# Redesigning a nanobody against a bacterial transcriptional repressor

The target is a bacterial transcriptional repressor protein, or possibly one domain of it.

Target sequence: MGSPWGARVTLSVDSTPTFARRLKQARLHTGLSQKELGIRAGLDPHVASPRINQYERGKHEPKLETAERLAQALGIPAALLYTDDDLLAKLLLRWGSLSKQQKRELVKLIESTSEK

Starting nanobody, numbered sequentially along the chain: QVKLQESGGGLVQPGGSLRLSCASSVPILNNTRMGWYRQAPGKQRELVAGITGRGNTNYADSVKGRFTISRDDAKNTVFLQMNSLTTEDTAVYYCNAEIYRIFDSDDYWGQGTQVTVSS

Modelled complex:
């Protein structure tokens, strides 16, 4: 087992479940360790690191309640953890910063475009 | 473009100490991981020490207790204090910055600074 800095972390999309990939991306972006994230999400400190590691390796996916706490600790919408499409994920990240008017105009734009 | 500038390398006797510095052209943020790597002739580059933007550190087993990574955020600078040096520590030392954006990451390297431990 190498150190977290001993090998470059490669974020693979081909074989990694969406949840695992999005969880790791968001964690690395926040700078939280696996242990810190798990503790903030309410996991027992003694198992926080190995539990988050299992989620990020795609070995186990948590129940929805735990996923929601993870998303809250990461400052992201929980839906992001289940979103494979990068464009939709980017929209989800920006959704909370949009005004009500901007949200309404965006939805109107989407509803007016041709369906293909 | 992130620029990294190492300094502080040189020649030192066994048992001696050196302090390496790495100045970054950008702030060290929560999404930034800084590290020191080294490469001896004929060997692969290996991690020596790392520090996250939140201050968590990690060390190679060969340097634990002898080397300390630290940072000065006001100067955007990371340091490697190297004590109790041996000839096996002789290498070119590289500063690395990895910046994790939510959908990708970028990786930056300094040019390296030579550390030579010899009598």

All structures and binding outcomes here are computed rather than measured.

## Round 1: Asn30→Asp, Asn56→Leu, Tyr100→Leu

Is predicted binding up, down or flat after these changes? Down, so the starting design remains the parent sequence, the best so far on which each round builds.

The variant has no reliable pose. In the parent, Tyr100 in CDR3 rests against the target's Leu28, while Asn30 (CDR1) and Asn56 (CDR2) only graze the target. Losing the aromatic ring may matter, but the three effects can't be separated.

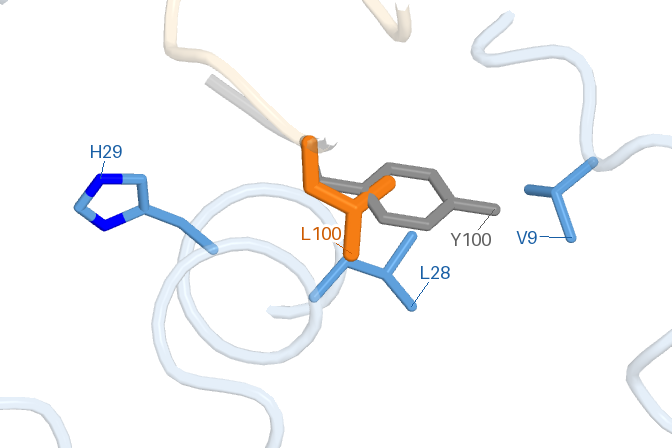
Tyr100→Leu overlaid on the parent's pose near Val9, Leu28 and His29, with the old side chain gray, the new one orange and target residues blue. Each close-up shows one of several predicted models, with close polar atoms joined by dashes; some don't hold up in repeat predictions, and the text doesn't count them.

## Round 2: Asn31→Asp, Asn58→Leu, Asp107→Gln

Is this variant predicted to bind better, worse or the same as the parent? Worse.

Asn31 in CDR1 lies against the target's His29, Asn58 in CDR2 brushes its Trp5, and Asp107 in CDR3 has no lasting contact. The variant can't be placed with confidence, leaving the cause open.

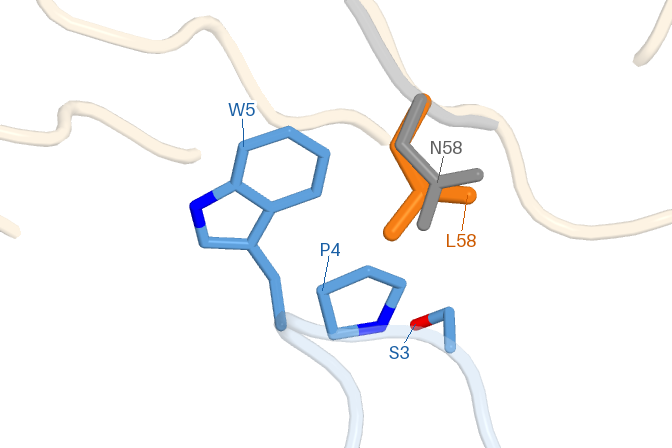
Asn58→Leu overlaid on the parent's pose, with the target's Ser3, Pro4 and Trp5.

## Round 3: Asp106→Tyr

Suppose we introduce Asp106→Tyr: what happens to predicted binding? It stays about the same, and the parent is kept.

The pose shifts, but neither side chain at this CDR3 position holds a contact with the target, which probably explains the indifference.

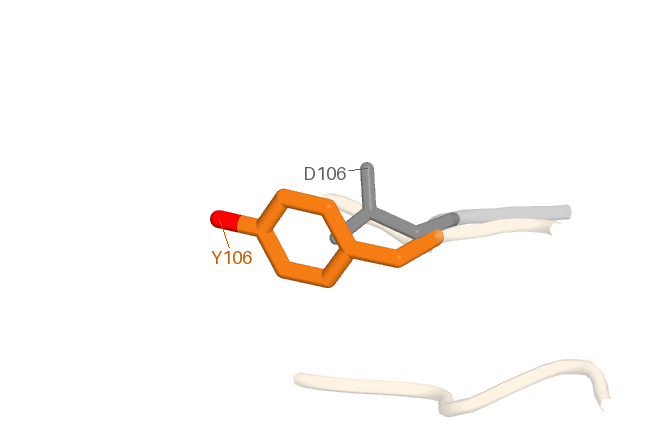
Asp106→Tyr, with no target residue near enough to draw.

## Round 4: Thr52→Asn

Is Thr52→Asn predicted to improve on the parent? Yes, and it becomes the new parent sequence.

Thr52 in CDR2 leans on the target's Trp5, whereas asparagine hydrogen-bonds to the backbone of the target's Gly31. The binder's Asn56 gains a bond to that backbone too, and its Arg33 no longer sits near the target's like-charged Arg27. Glycine leaves its backbone accessible, so an amide plausibly suits this spot.

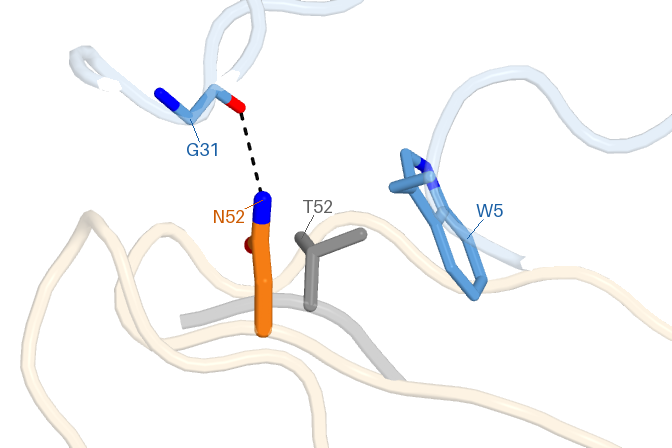
Thr52→Asn with the target's Trp5 and Gly31.

## Round 5: Arg54→Gly, Ile102→Val, Phe103→Leu, Asp106→Glu

Up, down or flat after these four? Predicted binding is sharply down, with no dependable pose.

Arg54 in CDR2 hydrogen-bonds to the target's Thr30 backbone and lies along Gly31 and Leu32. In CDR3, Ile102 and Phe103 cover a helical patch including the target's Ala26, Ala89 and Leu93, while Asp106 is unengaged. Shrinking three contacting side chains at once probably removes too much interface.

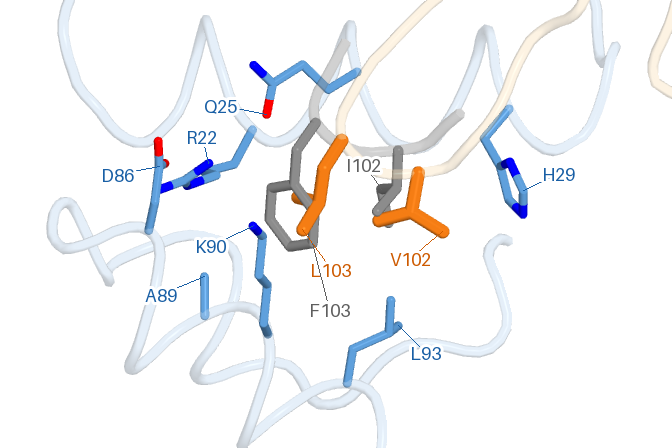
Ile102→Val and Phe103→Leu overlaid on the parent's pose, near the target's His29, Ala89, Lys90 and Leu93.

## Round 6: Arg33→Tyr, Asn52→Lys, Thr57→Leu, Arg101→Gln

Does this set come out better, worse or the same? Far worse in the prediction, and no clear pose emerges.

The binder's Arg33 had rested on the target's Trp5, and Asn52 had bonded to its Gly31; Thr57 and Arg101 had little or no contact. A long, charged lysine may be a poor substitute for the short amide, though it isn't tested alone.

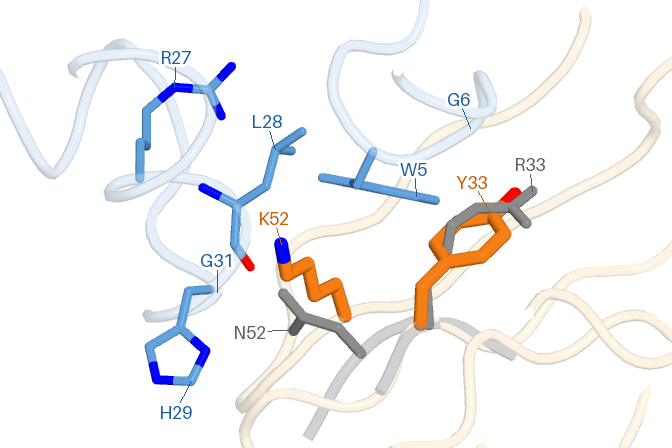
Asn52→Lys and Arg33→Tyr overlaid on the parent's pose, near the target's Trp5, Arg27 and Gly31.

## Round 7: Phe103→Thr

What happens if Phe103 becomes threonine? Predicted binding decreases.

The ring reaches the target's Arg22, Ala89, Lys90 and Leu93. Threonine keeps only Ala89 and Lys90, and the pose moves. In this parent, with isoleucine next door at 102, the ring seems needed to cover the hydrophobic patch.

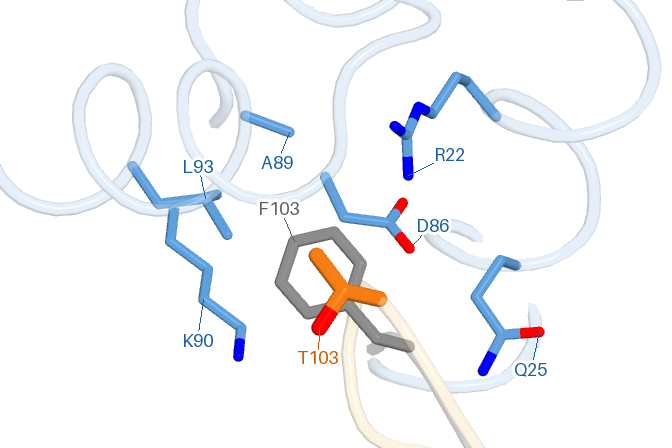
Phe103→Thr among the target's Arg22, Ala89, Lys90 and Leu93.

## Round 8: Asn31→Asp, Asn58→Ser, Glu98→Met

Do these changes improve on the parent? No, they are predicted to be a long step backward.

Asp31 still meets the target's His29. Ser58 only skims the target's Trp5, where Asn58 now packs, and Met98 in CDR3 loses glutamate's faint touch on Trp5 to Ala7. These small losses don't explain so large a drop. Asn31→Asp also appears in round 2, making it suspect without isolating it.

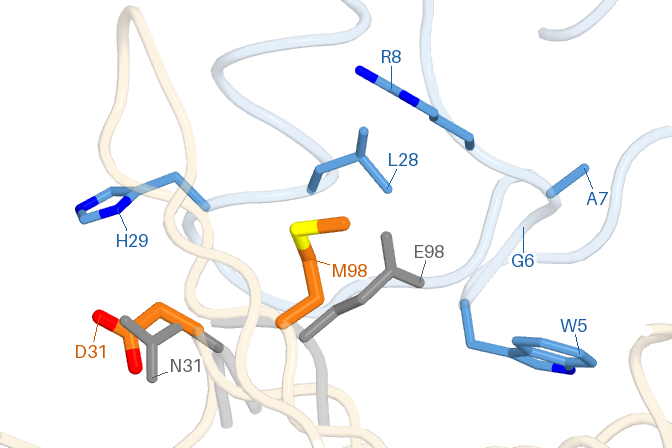
Glu98→Met and Asn31→Asp, with the target's Trp5, Gly6, Ala7 and His29.

## Round 9: Gly50→Ile, Arg54→Gly, Asn56→Ile, Ser105→Arg

Which way does predicted binding move with these four? Steeply down, without a trustworthy pose.

CDR2 gives up the side chains that hydrogen-bond to the target: Arg54 to the Thr30 backbone, and Asn56 to the Gly31 backbone and Glu36. Ile50 adds bulk near the target's Trp5, and Arg105 adds charge at a previously unengaged position. Weakening CDR2's hold is a plausible cause.

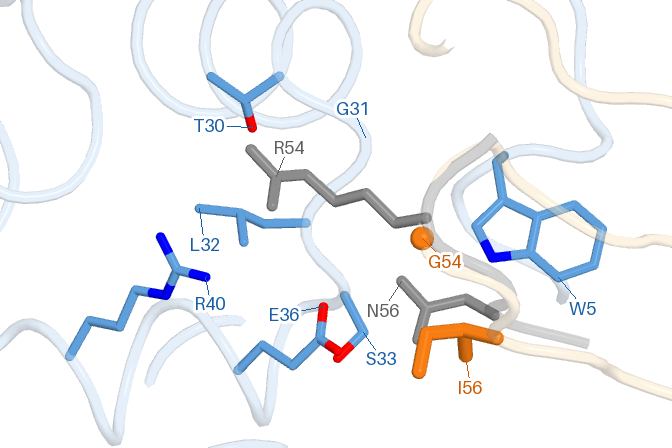
Arg54→Gly and Asn56→Ile overlaid on the parent's pose, near the target's Thr30, Gly31, Glu36 and Arg40.

## Round 10: Phe103→Tyr

Is tyrosine at 103 better, worse or the same as phenylalanine? Predicted binding is much worse, and the variant finds no convincing pose.

The only addition is a hydroxyl, on a ring that lay against the target's Ala89 and Leu93. It may not fit there, or may be buried without a hydrogen-bond partner.

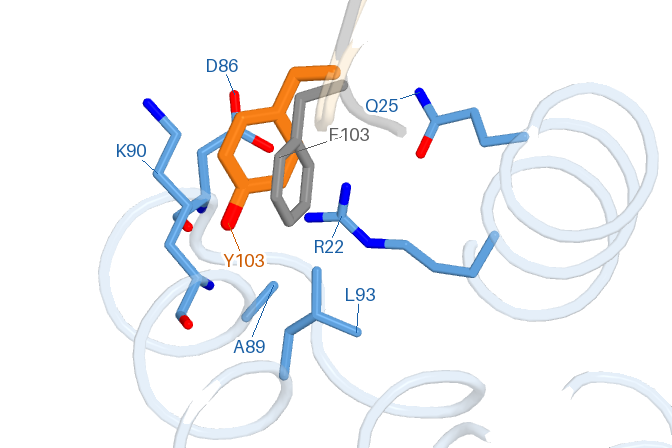
Phe103→Tyr overlaid on the parent's pose, near the target's Arg22, Ala89, Lys90 and Leu93.

## Round 11: Asn31→Trp, Tyr100→Trp, Asp107→Ser

Suppose these three go in together: what follows? Predicted binding falls steeply, and the pose becomes uncertain.

In this parent, Tyr100 packs against the target's Trp5 and Leu28 and hydrogen-bonds with Trp5 and His29. The binder's Asn31 also touches His29, while Asp107 is free. Two bulky tryptophans may overcrowd this area.

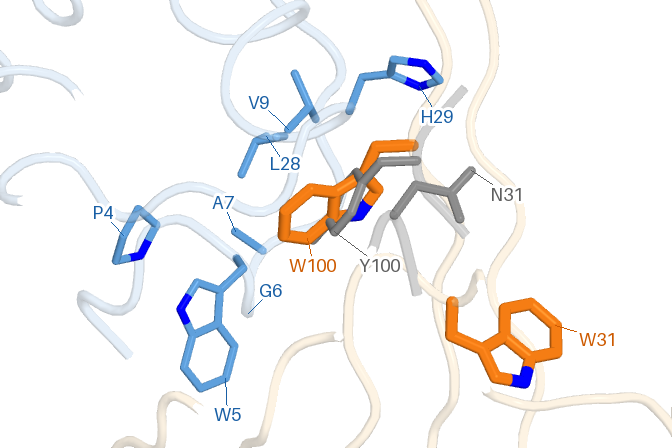
Tyr100→Trp and Asn31→Trp overlaid on the parent's pose, near the target's Trp5, Leu28 and His29.

## Round 12: Ile102→Phe, Ser105→Ala, Asp106→Tyr

Is this CDR3 trio predicted to be an improvement? Yes, and all three carry forward.

Phe102 keeps isoleucine's contacts with the target's Ala26, His29 and Leu93 and adds Gln25 and Leu80. The pose shifts, and CDR3 engages the target's N-terminal loop. Ala105 and Asp107 form backbone-to-backbone hydrogen bonds with Val9 and Ala7, respectively. Ala105 and Tyr100 pack against the target's Leu11, while its Arg8 meets Tyr106 and forms a salt bridge with Asp104.

Fuller hydrophobic packing and backbone pairing could both help. Asp106→Tyr alone made little difference in round 3, but no single change can claim the gain.

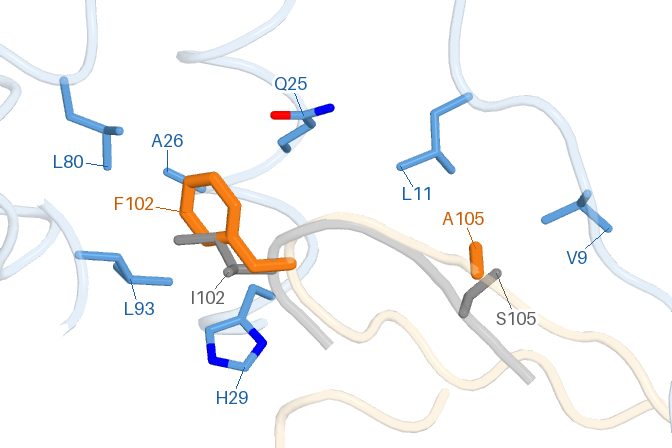
Ile102→Phe and Ser105→Ala, with the target's Val9, Leu11, Ala26, Leu80 and Leu93.

## Round 13: Phe102→Trp

Up, down or flat with tryptophan at 102? Down, according to the prediction.

The larger ring keeps phenylalanine's contacts and reaches the target's Ile76. The binder's Gln1 and Phe103 gain contacts too, but Arg54 loses its hydrogen bond to the target's Thr30. Extra bulk may nudge the binder out of place, so more contact need not mean a better fit.

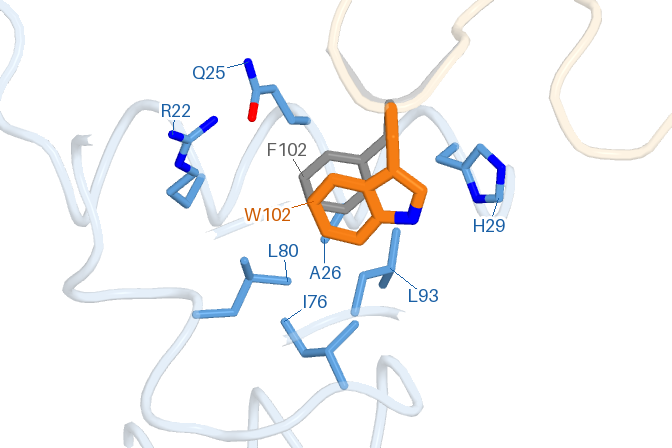
Phe102→Trp among the target's Ala26, His29, Ile76, Leu80 and Leu93.

## Round 14: Tyr100→Val

How does Tyr100→Val compare with the parent? It is predicted to be far worse, with no reliable pose.

Tyr100 spans the target's Leu11 and Leu28 while its backbone bonds to His29. Short, branched valine probably can't bridge those leucines. This isolated change shows that the predictions depend heavily on this position.

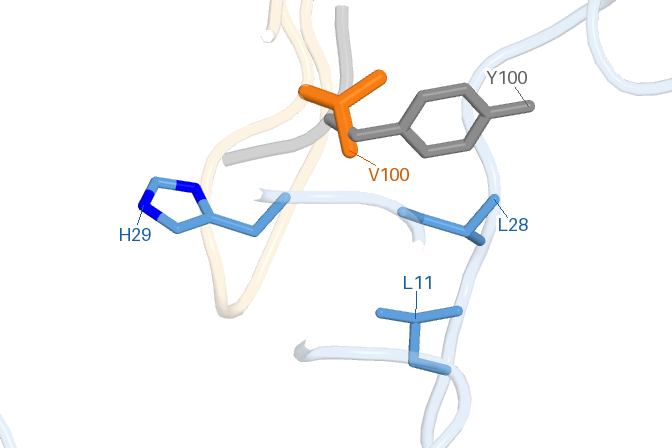
Tyr100→Val with the target's Leu11, Leu28 and His29.

## Round 15: Arg54→Met, Asp104→Gln, Tyr108→Trp

What do these substitutions do to predicted binding? It drops heavily, and no pose is well supported.

Methionine would relieve Arg54's charge repulsion with the target's Arg40, but can't replace its hydrogen bond to Thr30. Neutral Gln104 can't form the salt bridge with the target's Arg8, and Trp108 enlarges a ring resting on its Trp5 and Gly6. Any of these could contribute.

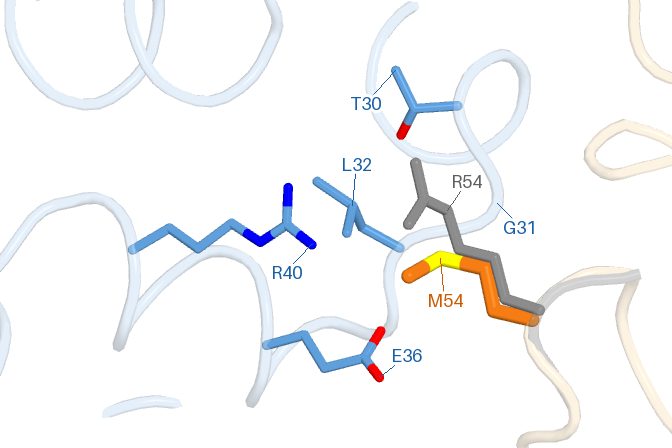
Arg54→Met overlaid on the parent's pose, near the target's Thr30, Gly31, Leu32 and Arg40.

## Round 16: Asn56→Leu, Arg101→Ala, Phe103→Thr, Asp107→Ala

Do these four improve on the parent? Yes, the prediction favors them, and they define the new parent sequence.

Leu56 trades hydrogen bonds with the target's Gly31 and Glu36 for packing against Ser33. Ala101, like arginine, only grazes the target's His29, and Ala107 keeps the backbone bond to Ala7. Thr103 settles against the target's Gln25, Asp86 and Lys90, while Phe102 extends to Ala89 and Lys90.

Phe103→Thr hurt in round 7, when 102 was isoleucine. Phenylalanine at 102 may now cover the hydrophobic patch, freeing 103 to meet its polar rim, although the other changes could account for the gain.

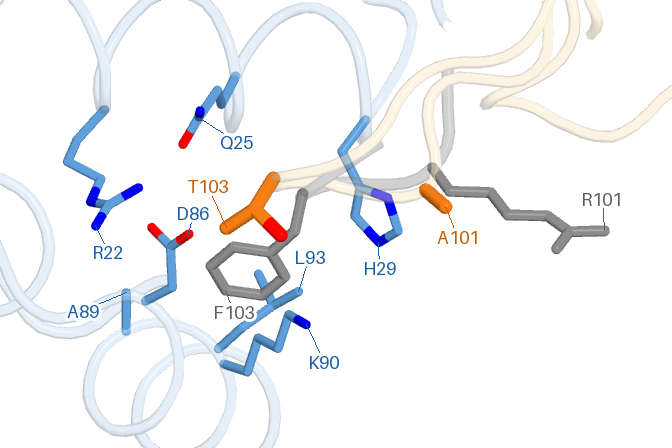
Phe103→Thr and Arg101→Ala, with the target's Gln25, His29, Asp86 and Lys90.

## Round 17: Leu29→Pro

Does proline at 29 send predicted binding up, down or nowhere? It is roughly flat, so the parent stays.

Neither residue at this CDR1 position keeps contact with the target. The binder's Arg54 loses some packing against the target's Thr30, apparently at little cost.

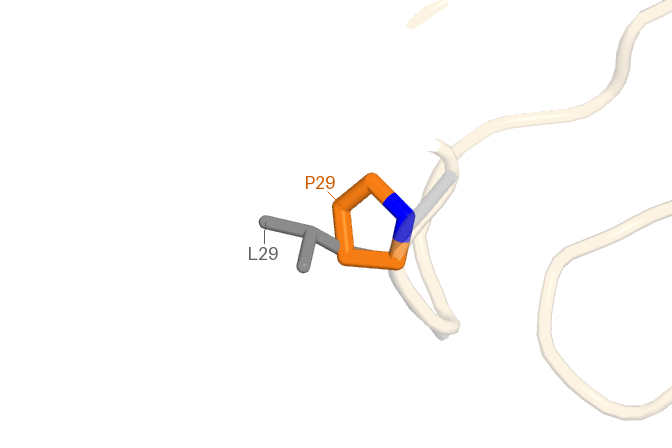
Leu29→Pro, with no target residue close enough to show.

## Round 18: Asn31→Leu, Tyr100→Phe, Phe102→Tyr

Is this variant better, worse or the same? Far worse by prediction, and it can't be placed reliably.

Leu31 removes an amide beside the target's His29, and Phe100 removes the hydroxyl from the ring on its Leu11 and Leu28. Tyr102 brings a hydroxyl to the patch around the target's Ala26, Leu80 and Leu93. That recalls round 10, though here the blame can't be assigned.

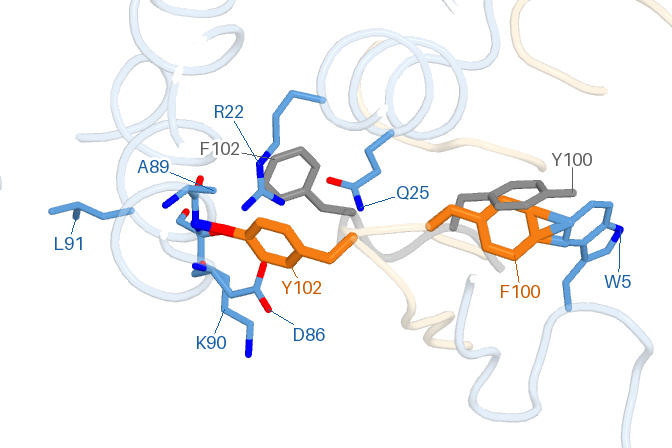
Phe102→Tyr and Tyr100→Phe, with target residues including Trp5, Gln25, Ala89 and Lys90.

## Round 19: Phe102→Leu, Thr103→Phe, Tyr106→Glu

Suppose we make these three changes: what happens? Predicted binding decreases.

Leu102 reaches only the target's Ala26, His29 and Leu93, while Phe103 takes over Leu80, Ala89 and Lys90. Glu106 loses tyrosine's light touch on the N-terminal loop. The pose shifts, Tyr100 and Ala105 leave the target's Leu11, and Ala105's bond to Val9 disappears. Moving the ring to 103 may cover the patch at the expense of that loop.

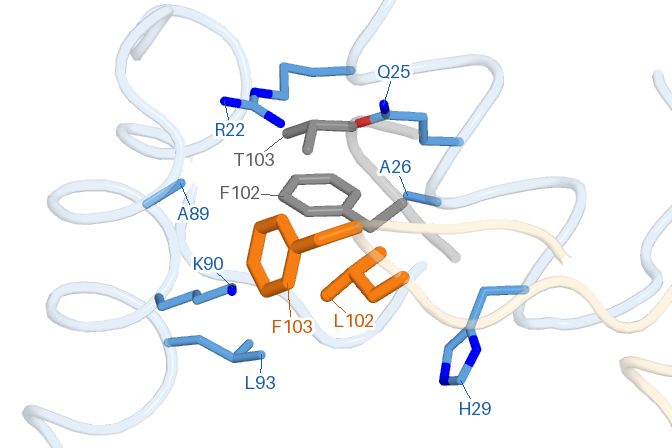
Phe102→Leu and Thr103→Phe, near the target's Ala26, His29, Ala89 and Leu93.

## What this target wants from a binder

The best design comes from round 16 and combines the changes of rounds 4, 12 and 16. It is predicted to bind far better than the starting nanobody, with moderate confidence in the modelled interface.

Final sequence: QVKLQESGGGLVQPGGSLRLSCASSVPILNNTRMGWYRQAPGKQRELVAGINGRGLTNYADSVKGRFTISRDDAKNTVFLQMNSLTTEDTAVYYCNAEIYAFTDAYAYWGQGTQVTVSS

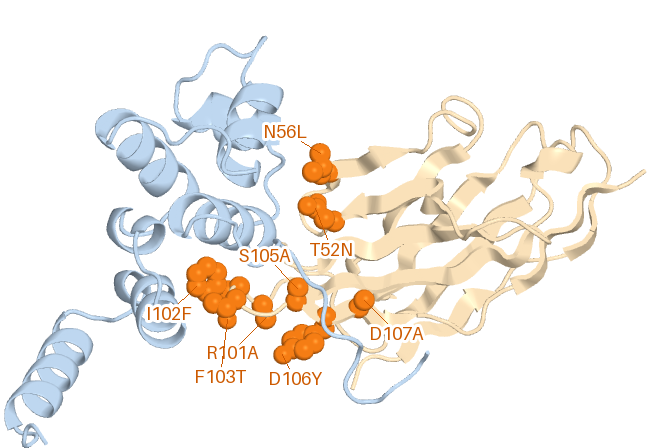
The final complex, with the target pale blue, the binder pale orange and side chains that differ from the start as orange spheres.

The predictions favor an interface led by CDR3. Tyrosine at 100 bridges the target's Leu11 and Leu28, and phenylalanine at 102 covers Ala26, Leu80, Ala89 and Leu93. With that ring in place, a small polar threonine can serve at 103. Along the target's N-terminal loop, the best design pairs Asp104 with Arg8, bonds the backbones of alanines 105 and 107 to Val9 and Ala7, and rests Tyr108 on Trp5.

In CDR2, the predictions favor asparagine at 52, bonded to the target's Gly31 backbone. The binder's Arg54 and Asn31 also look worth keeping: every variant replacing either fares worse, though always alongside other changes.

The clearest things to avoid are a small side chain at 100, tryptophan at 102, tyrosine at 103, and shrinking 103 without a ring at 102. Changes at positions that don't touch the target, such as the binder's 29, do little for predicted binding on their own.